The target is a transglycosylase SLT domain-containing protein from Actinomycetes.

Target sequence: MGWVYPPLLLKGLAFLVVPPDQMAAFTAIISRESSWNVFAVNPSSGAYGLAQALPAEKMSAEGVDWFFNPLTQLRWAYKYMNKRYGSPNAAWDFWQQHHWY

Starting nanobody, numbered sequentially along the chain: EVQLVESGGGLVQPGGSLRLSCAASGRTSGINSMAWYRQAPGKGRELVAGITRGGSTHYADSVKGRFTISRDNAKNTLYLQMNSLRPEDTAVYYCAALYVDLSLLFNLPSLFKIYWGQGTLVTVSS

Predicted complex (target, then binder):
């Protein structure tokens, strides 16, 4: 397992980004997508990181260092869930029905 | 506390090869993942290839099959073997390293540091 960061640390970083009422859903999605592995790769699709971005380079909108900076990945994930679904809560509802987001 | 120095850049014809090196010095025991970035004139800096501490690699689509990232942890040196070079590969290439200091666990913004080298110019031209 290529974990560099303890999941508790990463959840603490997420708290800096995500409003408290969205944290449960946000953390549930990240847990299912990557098991909190900053370097997770889906071998079939190439999806990368905490939120399994596809393509990974989309995260560059939040910072050039998306490859190894978990805060950049988390900021991107939060903005993506808001843009695509309206909120992390809404994204989690979708995930529970479809098992992807 | 960590210095990164790139070398190996230069002028090369299309189809040619170069090998970039990045020597890390200072408190290198805290270095985790490393990467090569590049910045072409008038463009933003982009990831070329990354390598984790455990050796897993990632490549930008534009360089897959042509470039190989590797590291020698004993020498604290990162490499980029660049083959089949094209004019669009012309850029300043930067070494980057993620440094993690777990002694700062409760100061989250200071927990991670990204060190950058000064860059080495690669020009691919006839």

All structures and binding effects here are computed and would need experiments to confirm them.

## Variant 1: G50F/A96Y

Problem: Would G50F/A96Y be worth keeping in the nanobody for binding purposes?

Solution: No, predicted binding declines sharply, so the starting sequence remains the working design. Binder G50 in CDR2 grazes target F67, and A96 in CDR3 rests against target F68. With aromatic rings at both positions, no reliable complex emerges, perhaps because the target's own rings need that space.

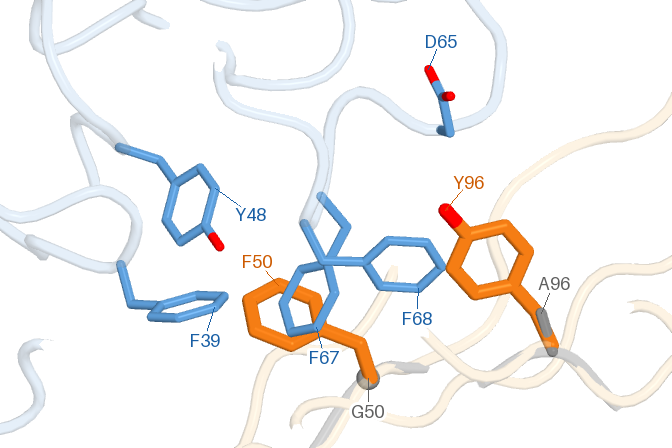
G50F/A96Y overlaid on the earlier pose near target F67 and F68, with old side chains gray, new ones orange and target residues blue. Here and below, any dashes link polar atoms that lie close in one sampled model; some don't hold up in repeat predictions, and the text doesn't count them.

## Variant 2: L105M/F112M

Problem: Does L105M/F112M make this binder stickier?

Solution: No, it is predicted to be about equally sticky and is not kept. In CDR3, M105 loses leucine's contact with target L9, while M112 retains target Y5 and P70 but not L13. Flexible, nonpolar methionine seems a passable substitute.

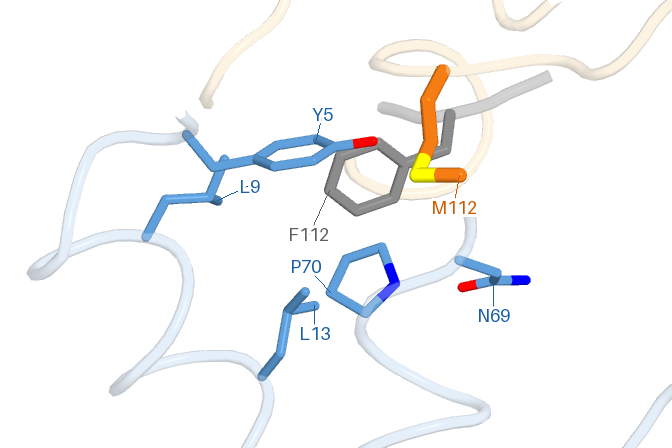
F112M beside target Y5, L13 and P70.

## Variant 3: G50Y/L108N

Problem: Is G50Y/L108N a poorer binder than the working design?

Solution: Yes, it is predicted to be far poorer and is dropped. Binder L108 in CDR3 lies against target L9, L13 and L16, a greasy helical surface ill suited to polar asparagine. Tyrosine may also crowd target F67. The variant cannot be placed with confidence, and either mutation could be responsible.

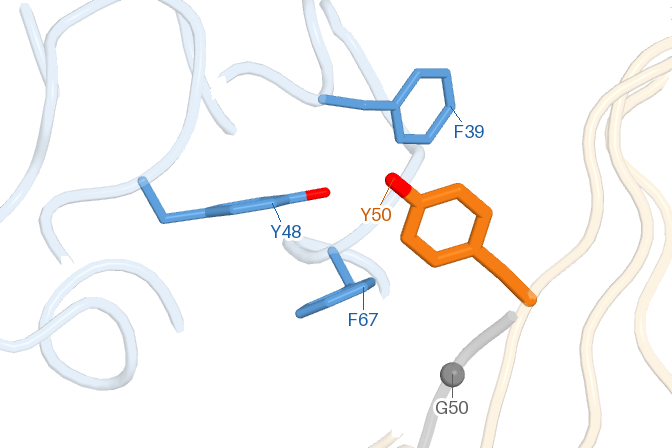
G50Y near target F39, Y48 and F67.

## Variant 4: G50W/L108M

Problem: True or false: G50W/L108M makes the binder weaker.

Solution: True, it becomes much weaker in the prediction and is discarded. Methionine keeps binder position 108 nonpolar, yet the binding geometry is again uncertain. Suspicion falls on the recurring feature, a large ring replacing binder G50.

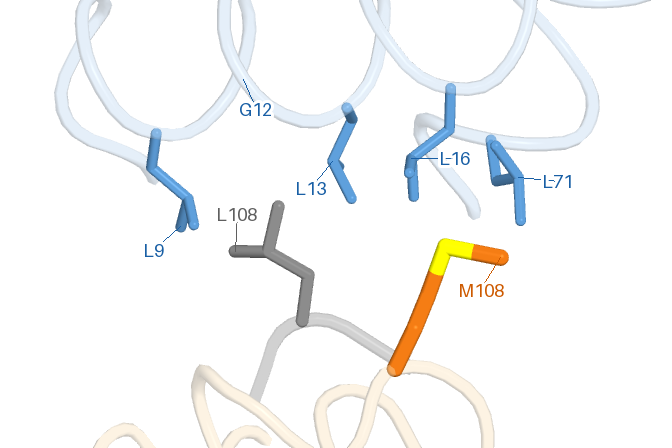
L108M overlaid on the earlier pose near target L9, L13 and L16.

## Variant 5: S33A/H58Y

Problem: Is it true that S33A/H58Y would leave binding unaffected?

Solution: Yes, modelled binding is essentially unaffected, and the working design stands. In CDR1, A33 touches target F39 and F68 as serine does. In CDR2, Y58 keeps histidine's contacts with target W66 and F67, reaches target Y48 and hydrogen-bonds to target E57. Extra contacts need not bring an advantage.

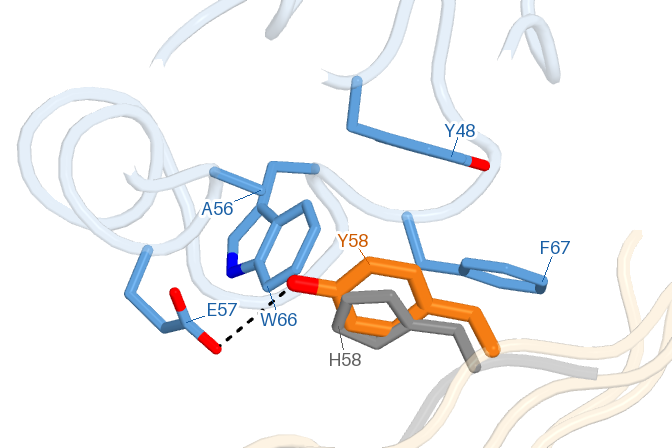
H58Y among target Y48, E57, W66 and F67.

## Variant 6: G50L/F112M

Problem: If G50L/F112M were adopted, would it be worth keeping?

Solution: No, computed binding declines steeply, and no dependable pose is found. Since F112M is tolerated in variant 2, G50L is the likelier cause. Even a nonaromatic side chain may be too much beside target F67.

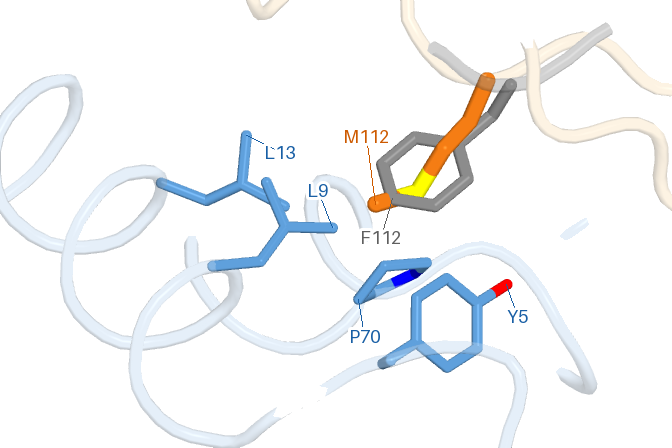
F112M with target Y5, L9, L13 and P70.

## Variant 7: P109L

Problem: Does P109L make the nanobody stickier to the target?

Solution: Yes, it is predicted to be stickier, and P109L joins the working design. Proline at this CDR3 position makes no consistent contact, whereas leucine brushes target L16 and L71. Binder H58 also gains a hydrogen bond to target E57. Leucine may extend the nonpolar surface, or removing proline's backbone constraint may let the loop settle better.

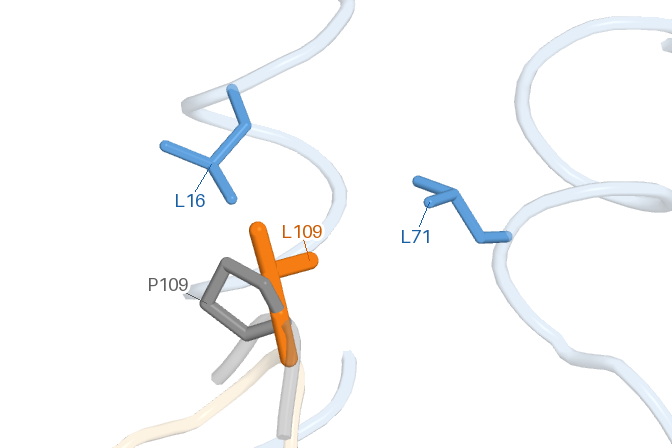
P109L beside target L16 and L71.

## Variant 8: G54Y/A96V

Problem: Does G54Y/A96V bind more poorly than the working design?

Solution: Yes, it is a poorer binder by prediction and is set aside. In CDR2, G54 skims target M1 and G2, while Y54 settles against the latter. Binder V96 still meets target F68. Elsewhere, binder N32 gains target V4, but binder Y37 and V100 lose target F68 and W3, respectively. The added bulk may shift neighboring contacts.

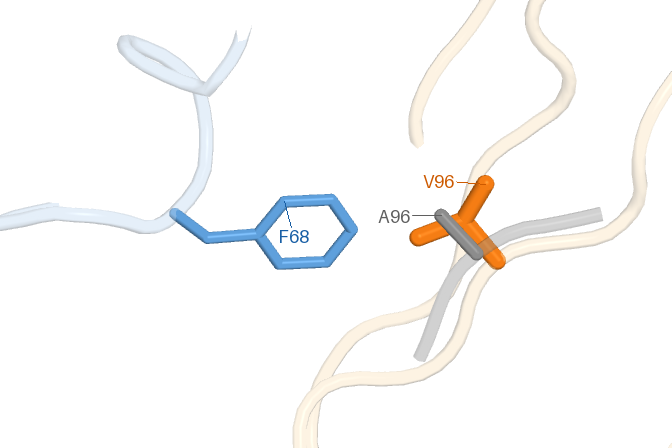
A96V next to target F68.

## Variant 9: S33T/G50E

Problem: True or false: S33T/G50E weakens binding.

Solution: True, predicted binding is far weaker, and the pair is rejected. There is no trustworthy complex to inspect, but glutamate would bring bulk and charge beside target F67. S33T may contribute, although the simplest reading is that binder position 50 lacks room.

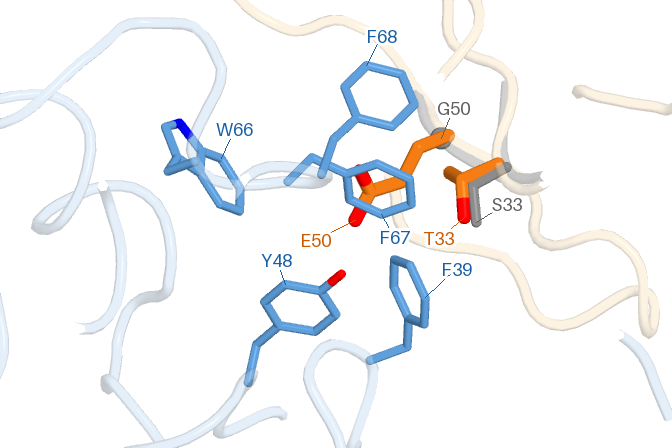
S33T/G50E overlaid on the earlier pose near target F39, F67 and F68.

## Variant 10: S33P/V100I

Problem: Would S33P/V100I leave binding unaffected?

Solution: No, binding is expected to drop, so neither mutation stays. Binder P33 retains target F39 and F68, while CDR3 position 100 switches from target W3 to Y5. Binder L108 loses target L9, and binder I114 loses target D65. Proline's rigidity or isoleucine's extra size may disturb how CDR3 sits.

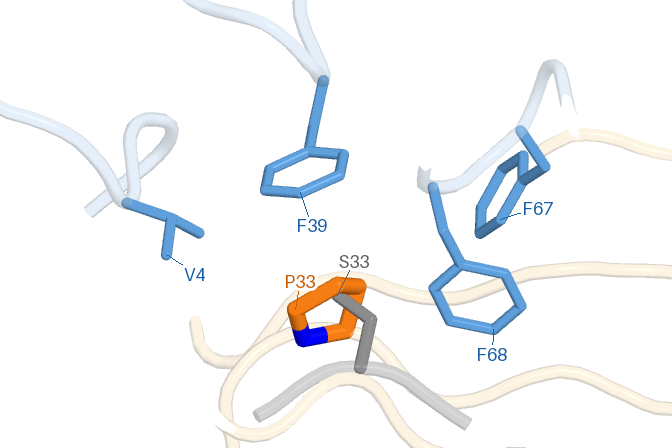
S33P near target F39 and F68.

## Variant 11: F106Y

Problem: Would F106Y be worth adopting for binding purposes?

Solution: Not especially; computed binding barely changes, and F106 stays. Neither ring at this CDR3 position makes lasting contact with the target, so the added hydroxyl apparently has no partner there.

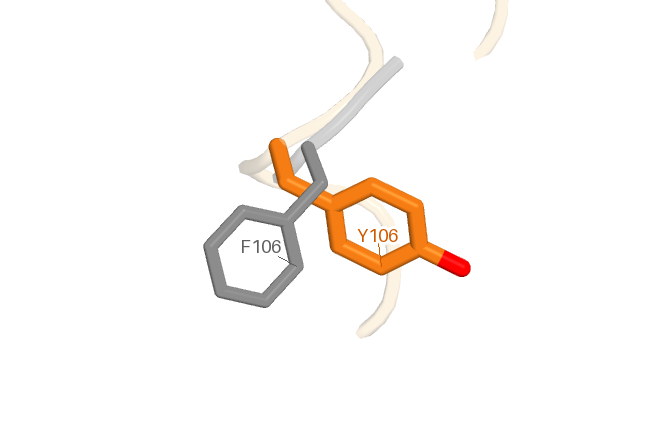
F106Y, with no target residue close enough to be drawn.

## Variant 12: S33G/I114F

Problem: Does S33G/I114F make this binder stickier?

Solution: No, it is modelled as less sticky and is left behind. Binder G33 loses target F39 and only grazes F68, while F114 in CDR3 meets target D65 and F68 as isoleucine does. Binder Y37 and A96 lose target F68, and binder L98 loses target Y5. Looser packing around target F68 may outweigh new contacts elsewhere with target Y5, L16 and F67.

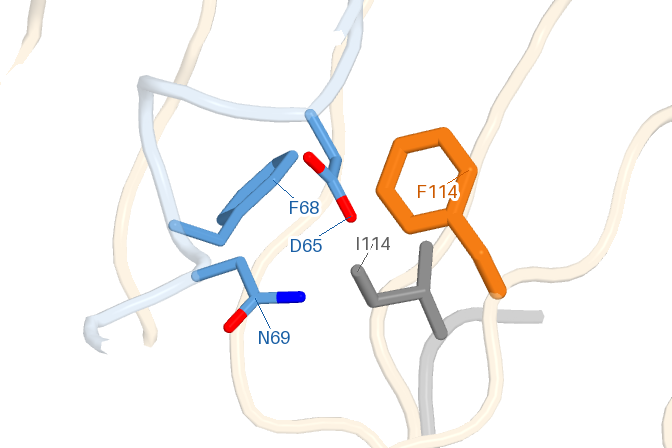
I114F beside target D65, F68 and N69.

## Variant 13: N32D/H58R

Problem: Is N32D/H58R a poorer binder than the working design?

Solution: No, it is predicted to bind better, and both mutations are carried forward. In CDR1, D32 hydrogen-bonds to target Y5, replacing asparagine's packing and backbone hydrogen bond with target W3. Binder R58 gives up the hydrogen bond to target E57 but adds target Y48 to W66 and F67.

Aspartate is a good hydrogen-bond acceptor, and arginine can lie along aromatic rings, so either could help. Binder L109 and F112 also gain packing with target L16 and L13, respectively, although some contacts with target F39 and F68 disappear.

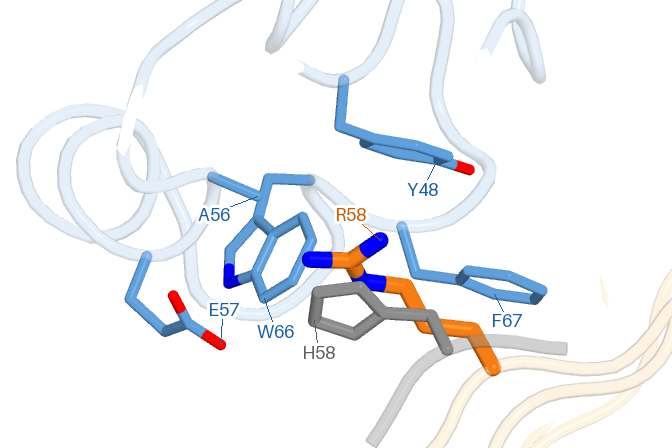
H58R among target Y48, E57, W66 and F67.

## Variant 14: L102W/I114T

Problem: True or false: L102W/I114T makes the nanobody a weaker binder.

Solution: False, its predicted binding is stronger, and both mutations enter the working design. In CDR3, W102 reaches target L9, where leucine has no stable contact. Binder T114 stays against target D65 and F68, adding a hydrogen bond to the aspartate. Binder A96 regains target F68, and L98 picks up target N69. A broad ring plausibly suits the leucine and a hydroxyl the acid, but their contributions cannot be separated.

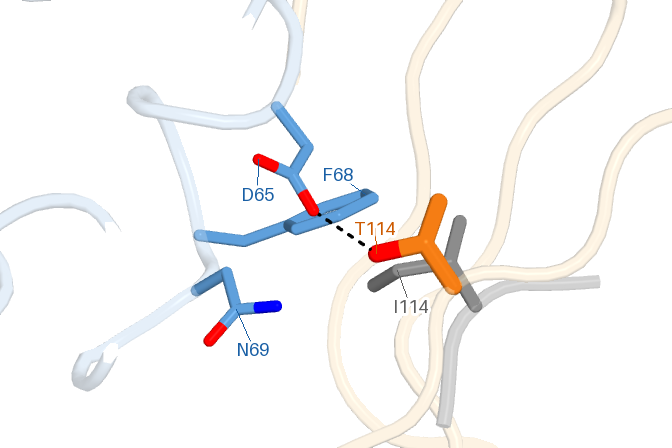
I114T beside target D65 and F68.

## Variant 15: T52N/L98Y

Problem: Is it true that T52N/L98Y would leave binding unaffected?

Solution: No, computed binding drops greatly, and the pair is discarded. In CDR2, N52 keeps threonine's contact with target F39. In CDR3, Y98 retains target F68 and N69, adding target P70 and a hydrogen bond to N69. However, binder A35 loses target F68, L109 loses target L71, and T114 loses its hydrogen bond to target D65. Accommodating tyrosine may unsettle the wider interface, though T52N could share the blame.

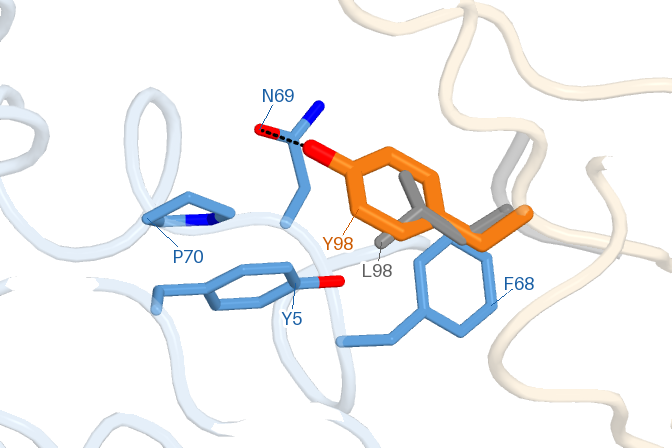
L98Y near target F68, N69 and P70.

## Variant 16: A97F

Problem: If A97F were adopted, would it be worth keeping?

Solution: Not especially; predicted binding hardly moves, so A97 remains. Both alanine and phenylalanine at this CDR3 position merely skim target F68, suggesting that the added ring lies mostly outside the interface.

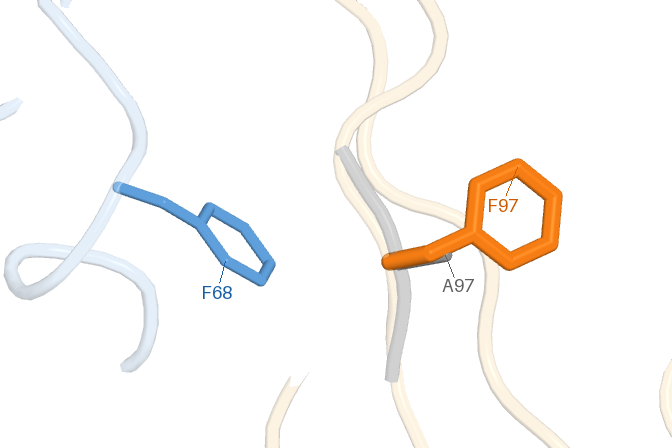
A97F near target F68.

## Variant 17: A96S/L98E

Problem: Does A96S/L98E make the binder stickier?

Solution: No, it is expected to be less sticky and is not adopted. Binder S96 only brushes target F68. Binder E98 keeps that ring and hydrogen-bonds to target Y5, but leaves target N69. Binder D32, A35 and T114 lose packing with target Y5, F68 and D65, respectively. Polar groups probably make poorer neighbors for target F68 than alanine and leucine do.

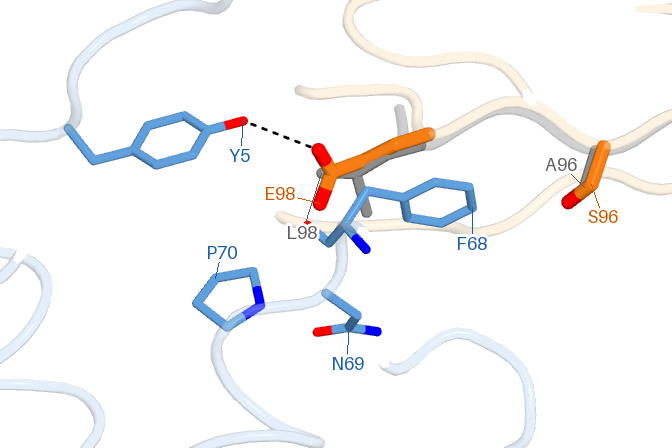
A96S/L98E near target Y5, F68 and N69.

## What the predictions favor

The best design carries N32D/H58R/L102W/P109L/I114T and is predicted to bind far better than the start, with a confidently modelled interface.

Final sequence: EVQLVESGGGLVQPGGSLRLSCAASGRTSGIDSMAWYRQAPGKGRELVAGITRGGSTRYADSVKGRFTISRDNAKNTLYLQMNSLRPEDTAVYYCAALYVDWSLLFNLLSLFKTYWGQGTLVTVSS

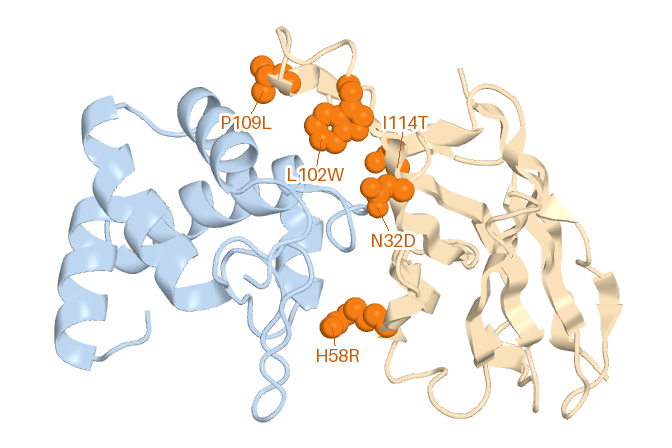
The whole final complex, with the target pale blue, the binder pale orange and side chains that differ from the start as orange spheres.

The predictions favor a close fit around the target's aromatic W66, F67 and F68. Binder L47 and R58 cover the first two, while small S33, A35 and A96 and nonpolar L98 surround the third. Binder T52 meets target F39, and framework aromatics Y37 and W116 hold target V64, with Y37 hydrogen-bonding to its backbone.

Target L9, L13, L16 and L71 appear to suit hydrophobic CDR3 side chains, supplied by W102, L108, L109, L111 and F112. Polar residues fit where they find a partner without displacing much packing, as binder D32 does with target Y5 and T114 with target D65, although neither is tested alone.

Above all, the predictions favor keeping glycine at binder position 50, since every pair of mutations that replaces it fares far worse. They also caution against bulkier or more polar residues at binder positions 96 and 98, and against gaining a hydrogen bond at the cost of the wider fit around the target's aromatic loop.